Editing an antibody against a DUF7678 protein

The target was a DUF7678 domain-containing protein from Bacillaceae, possibly just one domain of it, with this sequence: MRKIKLNYFPNDSNWVGGTIEDLEFEAKVFDEPSKYGIYGGKVSKLSIDGIANYDRGWEFGEDEPFVKDVVEFLEDSTKRFGGGF

The starting binder was an antibody Fv, made of the variable domains of a heavy chain (HC) and a light chain (LC): VH: EVQLQQSGAELVKPGASVKISCKASGYTSTDGVMNWVKQSRGKSLEWIGYIRPRLGKTNYNQRFKGKATLTVDKSSSTAYIQLNSLTSEDSAVYYCARTEIPRFNVMEYWGQGTSVTVSS VL: DIVMTQTTSSLSASLGDRVTISCRASQDVEGDLNWYQQKPDGTVKLLLYYASNLESGVPSRFSGSGSGTDYSLTISNLEPEDIATYYCQQTDSSSLTFGGGTKLEIK

The predicted pose of the binder on its target:
Amino acid sequence: MRKIKLNYFPNDSNWVGGTIEDLEFEAKVFDEPSKYGIYGGKVSKLSIDGIANYDRGWEFGEDEPFVKDVVEFLEDSTKRFGGGF
Amino acid sequence: EVQLQQSGAELVKPGASVKISCKASGYTSTDGVMNWVKQSRGKSLEWIGYIRPRLGKTNYNQRFKGKATLTVDKSSSTAYIQLNSLTSEDSAVYYCARTEIPRFNVMEYWGQGTSVTVSS
Amino acid sequence: DIVMTQTTSSLSASLGDRVTISCRASQDVEGDLNWYQQKPDGTVKLLLYYASNLESGVPSRFSGSGSGTDYSLTISNLEPEDIATYYCQQTDSSSLTFGGGTKLEIK
């Protein structure tokens, strides 16, 4: 199981930041699926330091295993919001 | 409460270099990002780049690579921009602007601006 | 780069008026749009972030709206201190860009 931690997830922004196995990531995440979302989901932008970048299409790293883990983590609202409101 | 104090105006000759400082105080987060913005007389604001203080990571507007160098001295809470090989096109007011994480790239606090005049 | 267009470069209005300043992005910025005020003395401050969130200390007569490529700033009940140039800015791209500015004058 890969270790994922959110470092910031403000209430007034769709941008979040965190780490996966000591690599930093930044993502733009909505409460509902975005028309630009990865796999039709809620994550419209994703950058994982040096290994993946999605900005309305993959620039690189689509098949990296960390991508799936981060996207699944961000799609799960209980983990993204620290277990609720 | 965050305040950004920039160094004074510069009058320089073509071909010279100049280094502008921006000292930050009153901030509550050490993760803030310092942006630099150029404004030529009568023109719009133009983003130069930013520096993230923790590892000194930078992101530059491609148009300013080779012209501008961004650095930070964490012990004095001071950010710097160095402008090289100055020409009359570099004459402008230069602003520093701080983003408090987690409001990505929102320039919440601005310095007073530093005028640079390059005279032939 | 995402081009930000403010088609109105200068606007003249009377005290007490309501004005709307427009900003268009060359592509969808998904609400990552900020507004700044620059006073005649050069002082710049943030007014609104993420299209419609009012920055602390900014009067409520300022409001923002829009989505996709089209955004606007509305100033109600104009006051003398509103003489300034207003800039939009997108932060959707890692290469940040500003609009050309709209200079507001009060006649």
């Amino acid at each position: 199981m890969r270790k994922i931690k959110l470092n910031y997830f403000p209430n007034d922004s769709n941008w979040v930041g965190g780490t996966i196995e000591d690599l930093e990531f930044e993502a733009k995440v909505f409460d509902e699926p975005s028309k630009y979302g990865i796999y039709g989901g809620k994550v419209s932008k994703l950058s994982i330091d040096g290994i993946a970048n999605y900005d309305r299409g993959w620039e690189f790293g689509e098949d990296e295993p960390f991508v799936k883990d981060v996207v699944e983590f961000l799609e799960d609202s209980t983990k993204r919001f620290g277990g609720g409101f | 409460e965050v305040q950004l104090q920039q160094s004074g105006a510069e009058l320089v000759k073509p071909g010279a270099s100049v280094k502008i400082s921006c000292k930050a105080s009153g901030y509550t987060s050490t993760d803030g990002v310092m942006n630099w913005v150029k404004q030529s007389r009568g023109k719009s604001l133009e983003w130069i780049g930013y520096i993230r203080p923790r590892l000194g990571k930078t992101n530059y507007n491609q148009r300013f690579k080779g012209k501008a160098t961004l650095t930070v001295d964490k012990s004095s809470s001071t950010a710097y921009i160095q402008l090289n090989s100055l020409t009359s096109e570099d004459s402008a007011v230069y602003y520093c602007a701080r983003t408090e994480i987690p409001r990505f790239n929102v320039m919440e606090y601005w310095g007073q601006g530093t005028s640079v005049t390059v005279s032939s | 780069d995402i081009v930000m267009t403010q088609t109105t470069s200068s606007l003249s209005a009377s005290l007490g008026d309501r004005v709307t300043i427009s900003c268009r992005a060359s592509q969808d910025v998904e609400g990552d749009l900020n507004w700044y005020q620059q006073k005649p003395d050069g002082t710049v401050k943030l007014l609104l972030y993420y299209a419609s969130n009012l920055e602390s200390g900014v009067p409520s007569r300022f409001s923002g709206s829009g989505s996709g490529t089209d955004y606007s700033l509305t100033i109600s009940n104009l006051e003398p201190e509103d003489i300034a140039t207003y800039y939009c800015q997108q932060t959707d791209s890692s290469s940040l860009t500003f609009g050309g500015g709209t200079k507001l004058e009060i006649k």

The site spanned several of the target's strands and loops. The strands supplied the aromatic Tyr8, Trp15 and Phe30, the acidic Glu24 and Glu26, and Lys28, Ser44 and Lys45. The loops added Pro10, Asp12, Ser13 and Asn14, along with Ser34, Lys35, Tyr36, Asp49 and Arg56. Residues are numbered sequentially along each chain, not by an antibody convention.

All structures and binding effects described here were computed, and none was measured. Each variant was built on the best design so far, the incumbent, and compared with it.

The first variant changed LC Tyr49 to Leu, a framework position where the tyrosine lay against the target's Asp12 and hydrogen-bonded to it. It scored about level with the starting design, which remained the incumbent. Leucine cannot make that hydrogen bond and only grazed Asp12, so the contact apparently contributed little.

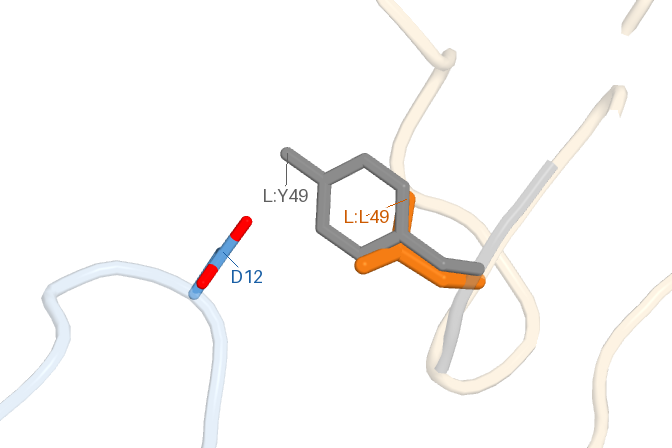
LC Tyr49 to Leu beside the target's Asp12, with the old side chain in gray, the new one in orange and target residues in blue. The close-ups each come from a single predicted structure, whose polar contacts are dashed; only those that persist from model to model count as bonds in the text.

Next came HC Ile101 to Leu together with LC Tyr50 to Asp. The isoleucine, in CDR-H3, rested on the target's Tyr8, while the tyrosine, in CDR-L2, covered the target's Asp12 and Ser13 and hydrogen-bonded to the serine. This variant scored far below the incumbent. No reliable binding arrangement emerged. A new carboxylate beside Asp12 could have been repelled, but the altered shape at HC 101 may also have mattered.

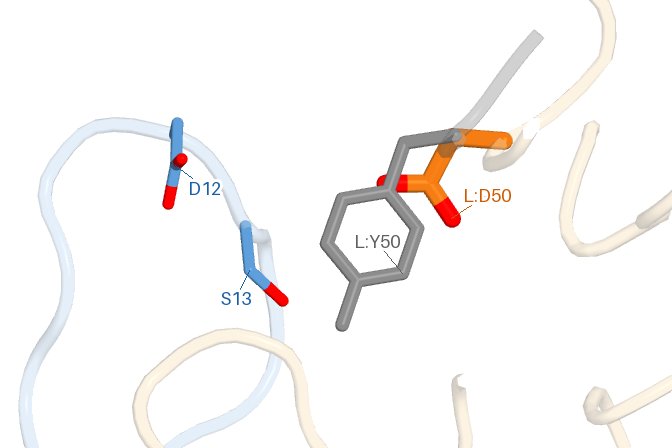
LC Tyr50 to Asp, with the target's Asp12 and Ser13.

In CDR-L1, LC Glu30 was changed to Met. The glutamate formed salt bridges with the target's Lys28 and Arg56, hydrogen-bonded to Ser34 and Ser44, and lay against Lys28, Phe30 and Tyr36. Its backbone also bonded to Lys28. The variant was predicted to bind more weakly, and its placement on the target was uncertain. Methionine offers a flexible chain of similar reach, but presumably could not replace the carboxylate's polar interactions.

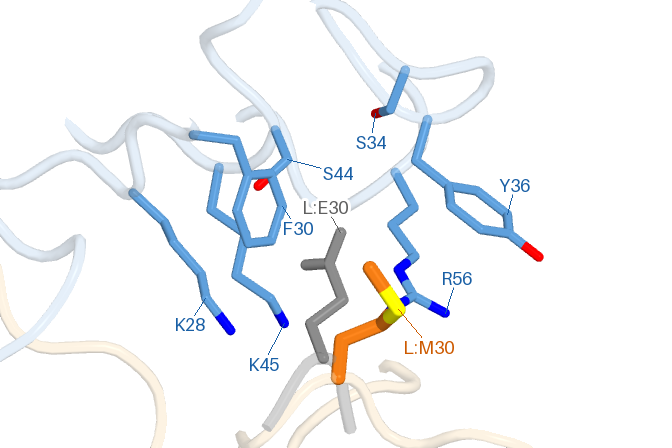
LC Glu30 to Met among the target's Lys28, Phe30, Ser34, Tyr36, Ser44 and Arg56.

Within CDR-H3, one variant combined HC Thr99 to Gly with HC Phe104 to Met. The threonine had no lasting contact with the target, whereas the phenylalanine sat against the target's Tyr8, Trp15 and Glu26. The pair scored above the starting design and became the incumbent.

Gly99 made no steady contact either, and Met104 kept only Tyr8. Elsewhere, HC Arg52 lost its salt bridge to the target's Glu26, and LC Tyr50 its hydrogen bond to Ser13. These losses do not explain a gain. A more flexible loop may have settled more comfortably, but neither edit was tested alone.

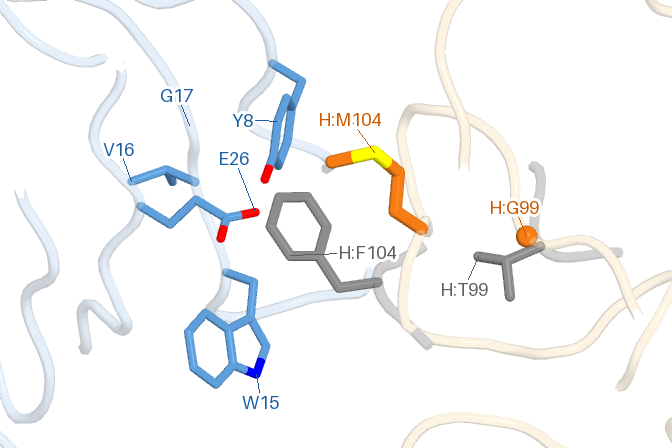
HC Phe104 to Met and HC Thr99 to Gly, with the target's Tyr8, Trp15 and Glu26.

HC Lys57 to Ile addressed CDR-H2, where the lysine made a salt bridge with the target's Asp49. Predicted binding was much weaker. Isoleucine found no steady partner, and HC Asp31 now lay close to the like-charged Glu24 of the target. LC Asp28 also lost its hydrogen bond to the target's Tyr36, and LC Glu30 its packing on Lys28. The lysine's charge pair may therefore have helped position the whole antibody.

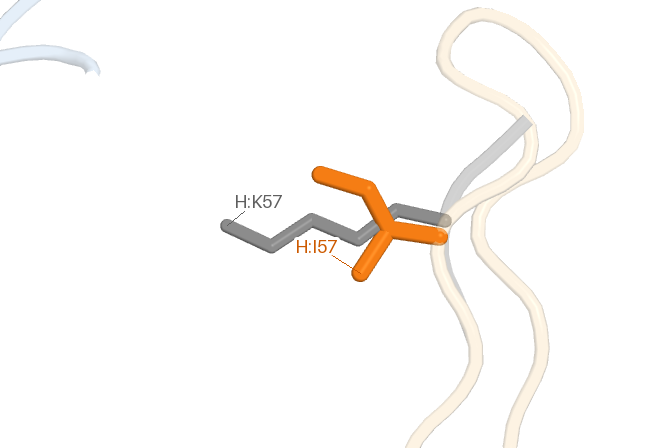
HC Lys57 to Ile, with the old binder laid onto the new pose and no target residue near enough to draw.

LC Glu30 to Ser put a small polar residue where the glutamate reached the target's Lys28, Arg56, Ser34 and Ser44. It scored far below the incumbent, and no convincing complex was obtained. Serine can hydrogen-bond, but it is uncharged and was probably too short to span these partners.

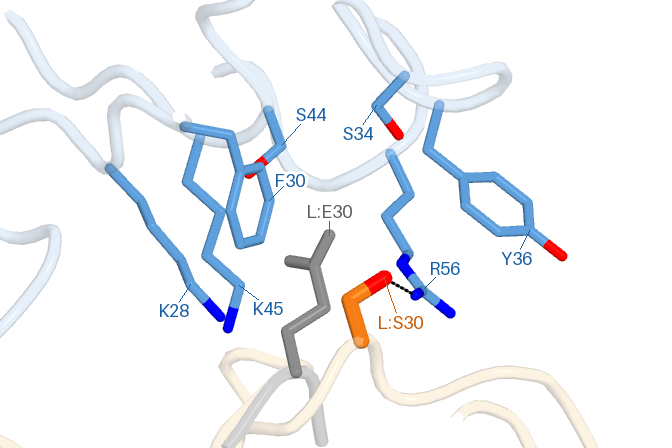
LC Glu30 to Ser, with the target's Lys28, Phe30, Ser34, Tyr36, Ser44 and Arg56.

Another variant paired HC Leu55 to Asn with LC Asp28 to Tyr. The leucine, in CDR-H2, leaned on the target's Glu24. The aspartate, in CDR-L1, packed against and hydrogen-bonded to the target's Tyr36, with a backbone bond to Arg56. The result scored below the incumbent. Asn55 hardly reached Glu24, and Tyr28 retained only the backbone bond, which needs no particular side chain. Either loss could have been responsible.

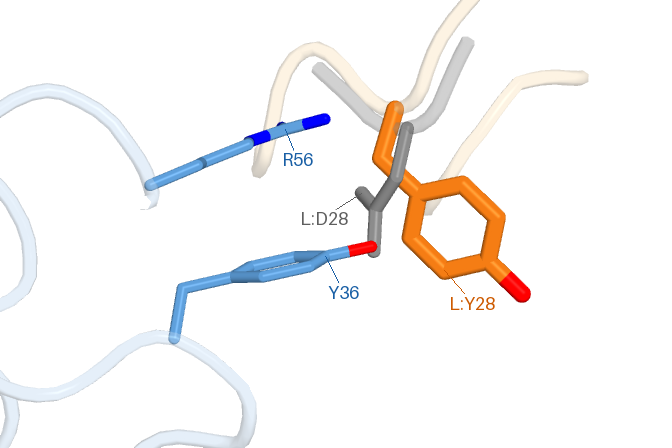
LC Asp28 to Tyr near the target's Tyr36 and Arg56.

LC Glu30 to Tyr placed an aromatic ring where the glutamate lay against the target's Phe30 and Tyr36 and paired with Lys28 and Arg56. This variant was predicted to bind far more weakly. It had no dependable docked position. Aromatic neighbors were evidently not enough, perhaps because the ring was both bulky and unable to balance the positive charges.

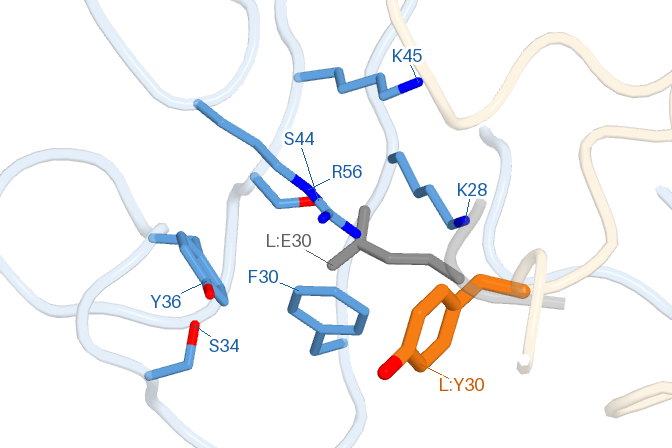
LC Glu30 to Tyr, with the target's Phe30, Tyr36, Lys28 and Arg56 among the surrounding residues.

In CDR-L3, LC Asp92 was changed to Tyr. The aspartate formed salt bridges with the target's Lys28, Lys45 and Arg56, and its backbone hydrogen-bonded to Lys45. The variant fell far below the incumbent, leaving the complex poorly defined. A compact acid suits such a cluster of bases, and a large neutral ring probably left their charge uncompensated.

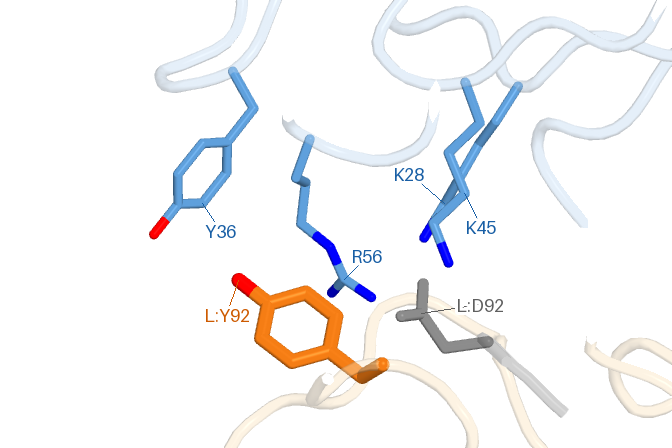
LC Asp92 to Tyr, with the target's Lys28, Tyr36, Lys45 and Arg56.

LC Asp92 to Gln was then combined with HC Pro102 to Phe. The aspartate faced that same basic cluster, and the proline, in CDR-H3, touched the target's Pro10. Together they scored far below the incumbent. With no trustworthy structure to inspect, the cause stayed open. Loss of charge would fit the tyrosine result at LC 92, but replacing the proline could also have reshaped its loop.

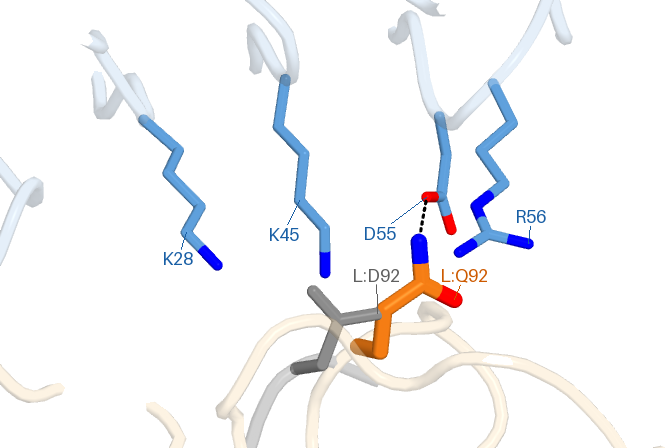
LC Asp92 to Gln, with the target's Lys28, Lys45, Asp55 and Arg56.

LC Glu30 to Gln exchanged the carboxylate that paired with the target's Lys28 and Arg56 for an amide of nearly the same shape. The prediction was for much weaker binding, with no settled orientation on the target. Because size hardly changed, this pointed to the carboxylate itself, both as a negative charge and as a hydrogen-bond acceptor.

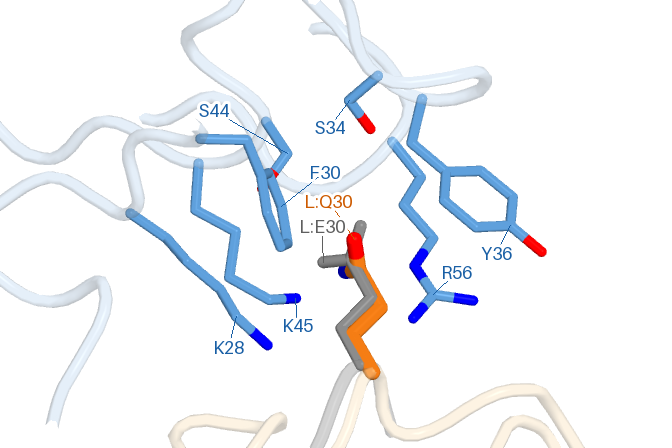
LC Glu30 to Gln among the target's Lys28, Phe30, Ser34, Tyr36, Ser44 and Arg56.

The next variant joined LC Asp28 to Gly with LC Tyr50 to Leu. In the incumbent, the aspartate engaged the target's Tyr36 and, through its backbone, Arg56, while the tyrosine rested on Ser13. It scored far below the incumbent and could not be placed with confidence. Glycine may have loosened CDR-L1, or leucine may have suited the target's polar loop poorly. The two effects could not be separated.

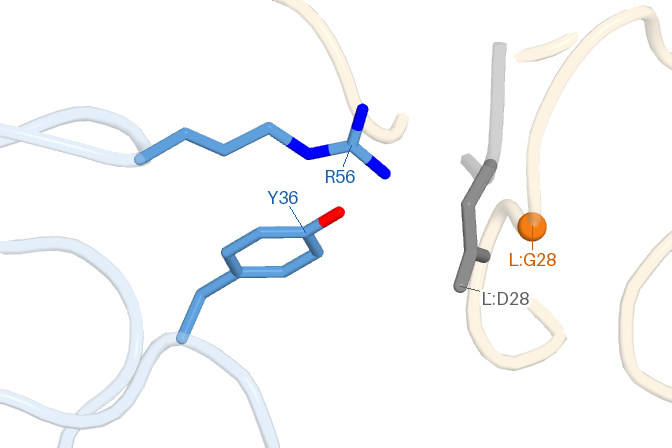
LC Asp28 to Gly beside the target's Tyr36 and Arg56.

LC Leu96 to Trp enlarged a CDR-L3 residue that had no consistent contact with the target. The variant was predicted to bind more tightly and took over as the incumbent, carrying HC Gly99 and Met104 with it.

The tryptophan made no consistent target contact either, but its surroundings shifted. HC Arg52 regained the target's Glu26, HC Pro102 packed on Tyr8, and LC Tyr50 on Asp12. Meanwhile HC Arg103 lost a salt bridge to Asp12, HC Met104 left Tyr8, and LC Glu30 stopped packing on Lys28. This part of CDR-L3 commonly meets the heavy chain, so the larger ring may have adjusted how the loops were supported. The contacts alone did not settle it.

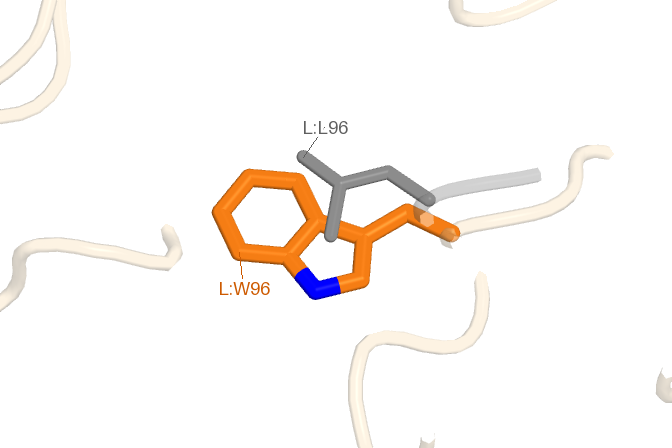
LC Leu96 to Trp, with no target residue close enough to be shown.

On this background, LC Glu30 was changed to Asn. The glutamate still paired with the target's Lys28, bonded to Ser34 and Ser44, and lay against Phe30 and Tyr36. The variant scored far below the incumbent. No credible complex formed, plausibly because asparagine gave up both charge and reach.

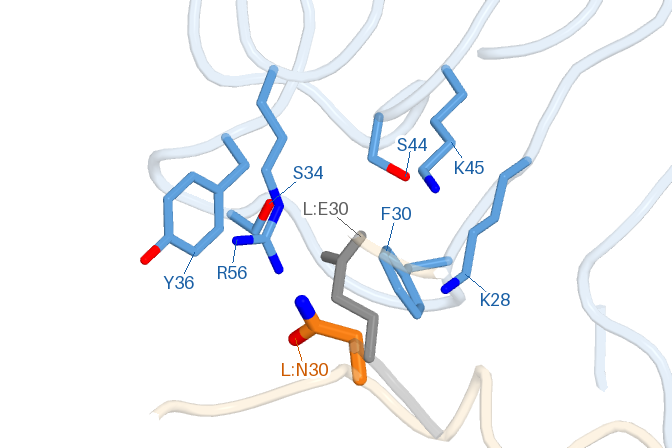
LC Glu30 to Asn, with the target's Lys28, Phe30, Ser34, Tyr36 and Ser44.

LC Glu30 to Gln then returned alongside HC Leu55 to Ser, altering that same network and the leucine's packing on the target's Glu24. This combination was predicted to bind more weakly than the incumbent.

Here a structure could be read. Gln30 kept the backbone bond to the target's Lys28 and the packing on Phe30 and Tyr36, but lost the salt bridge and the bonds to Ser34 and Ser44. Ser55 had no steady contact. HC Arg52 switched from the target's Glu26 to Glu24, and HC Arg103 regained Asp12. The glutamine seemed to preserve shape without the polar interactions, though the serine may have shared in the decline.

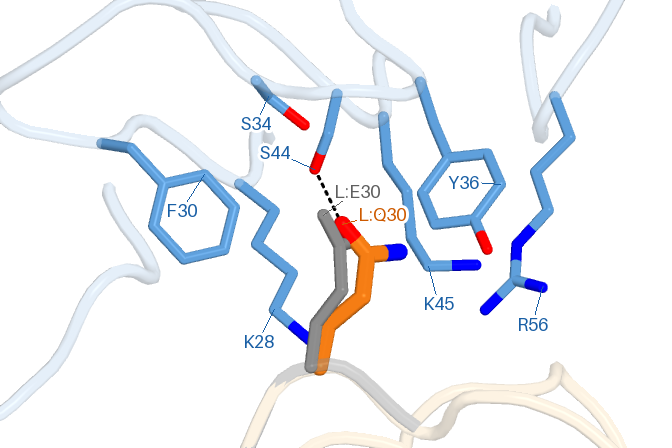
LC Glu30 to Gln, shown with the target's Lys28, Phe30, Ser34, Tyr36 and Ser44.

LC Tyr50 to His changed the CDR-L2 ring that lay over the target's Asp12 and Ser13. It scored above the incumbent and replaced it. Histidine stayed against Ser13 and hydrogen-bonded to the backbone of Asp12. HC Arg103 and LC Tyr49 also engaged Asp12, by a salt bridge and by packing respectively, and HC Met104 returned to Tyr8. The smaller ring probably fitted this loop better, offering a nitrogen to its backbone while leaving room for neighbors.

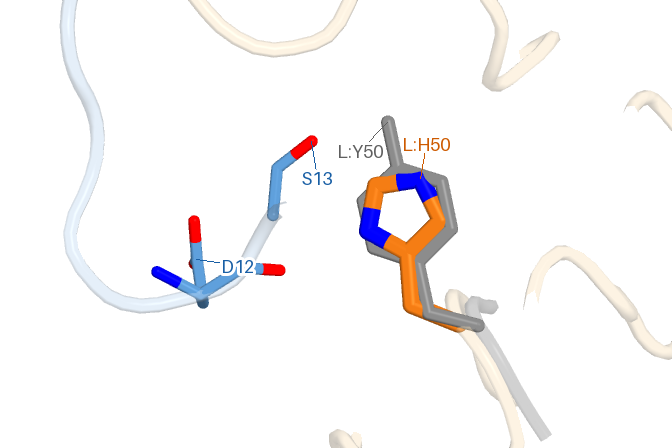
LC Tyr50 to His beside the target's Asp12 and Ser13.

That variant was the best overall, carrying HC Thr99 to Gly, HC Phe104 to Met, LC Leu96 to Trp and LC Tyr50 to His. It scored far above the starting design, although its predicted interface was only moderately certain. Its sequence was: VH: EVQLQQSGAELVKPGASVKISCKASGYTSTDGVMNWVKQSRGKSLEWIGYIRPRLGKTNYNQRFKGKATLTVDKSSSTAYIQLNSLTSEDSAVYYCARGEIPRMNVMEYWGQGTSVTVSS VL: DIVMTQTTSSLSASLGDRVTISCRASQDVEGDLNWYQQKPDGTVKLLLYHASNLESGVPSRFSGSGSGTDYSLTISNLEPEDIATYYCQQTDSSSWTFGGGTKLEIK

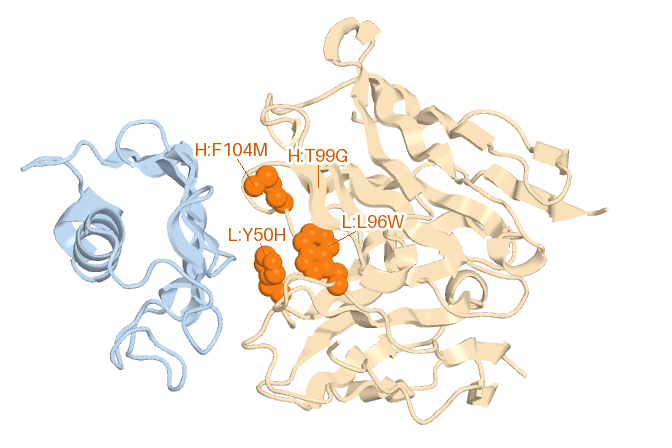
The whole final complex, with the target in pale blue, the binder in pale orange and side chains that differ from the start as orange spheres.

Taken together, the predictions favored acids facing the target's basic patch. LC Glu30 paired with Lys28 while reaching Ser34 and Ser44, and LC Asp92 met Lys28, Lys45 and Arg56. Every variant that neutralized either scored lower, whether the replacement was small, hydrophobic, aromatic or an amide. They also favored keeping the positive HC Lys57 opposite the target's Asp49. LC Asp28 against Tyr36 and HC Leu55 against Glu24 looked worth retaining, though both were changed only in combinations.

At the target's Asp12 and Ser13, the predictions preferred a small hydrogen-bonding ring, LC His50. Variants containing aspartate or leucine there fared poorly, with other edits involved, while LC 49 tolerated leucine. Around the target's Tyr8 and Pro10, the best design used nonpolar HC Ile101, Pro102 and Met104, the last introduced together with Gly99. LC Trp96 appeared to help from behind the interface. The predictions thus favored preserving the charge pairs at LC 30, LC 92 and HC 57, and refining the fit around them.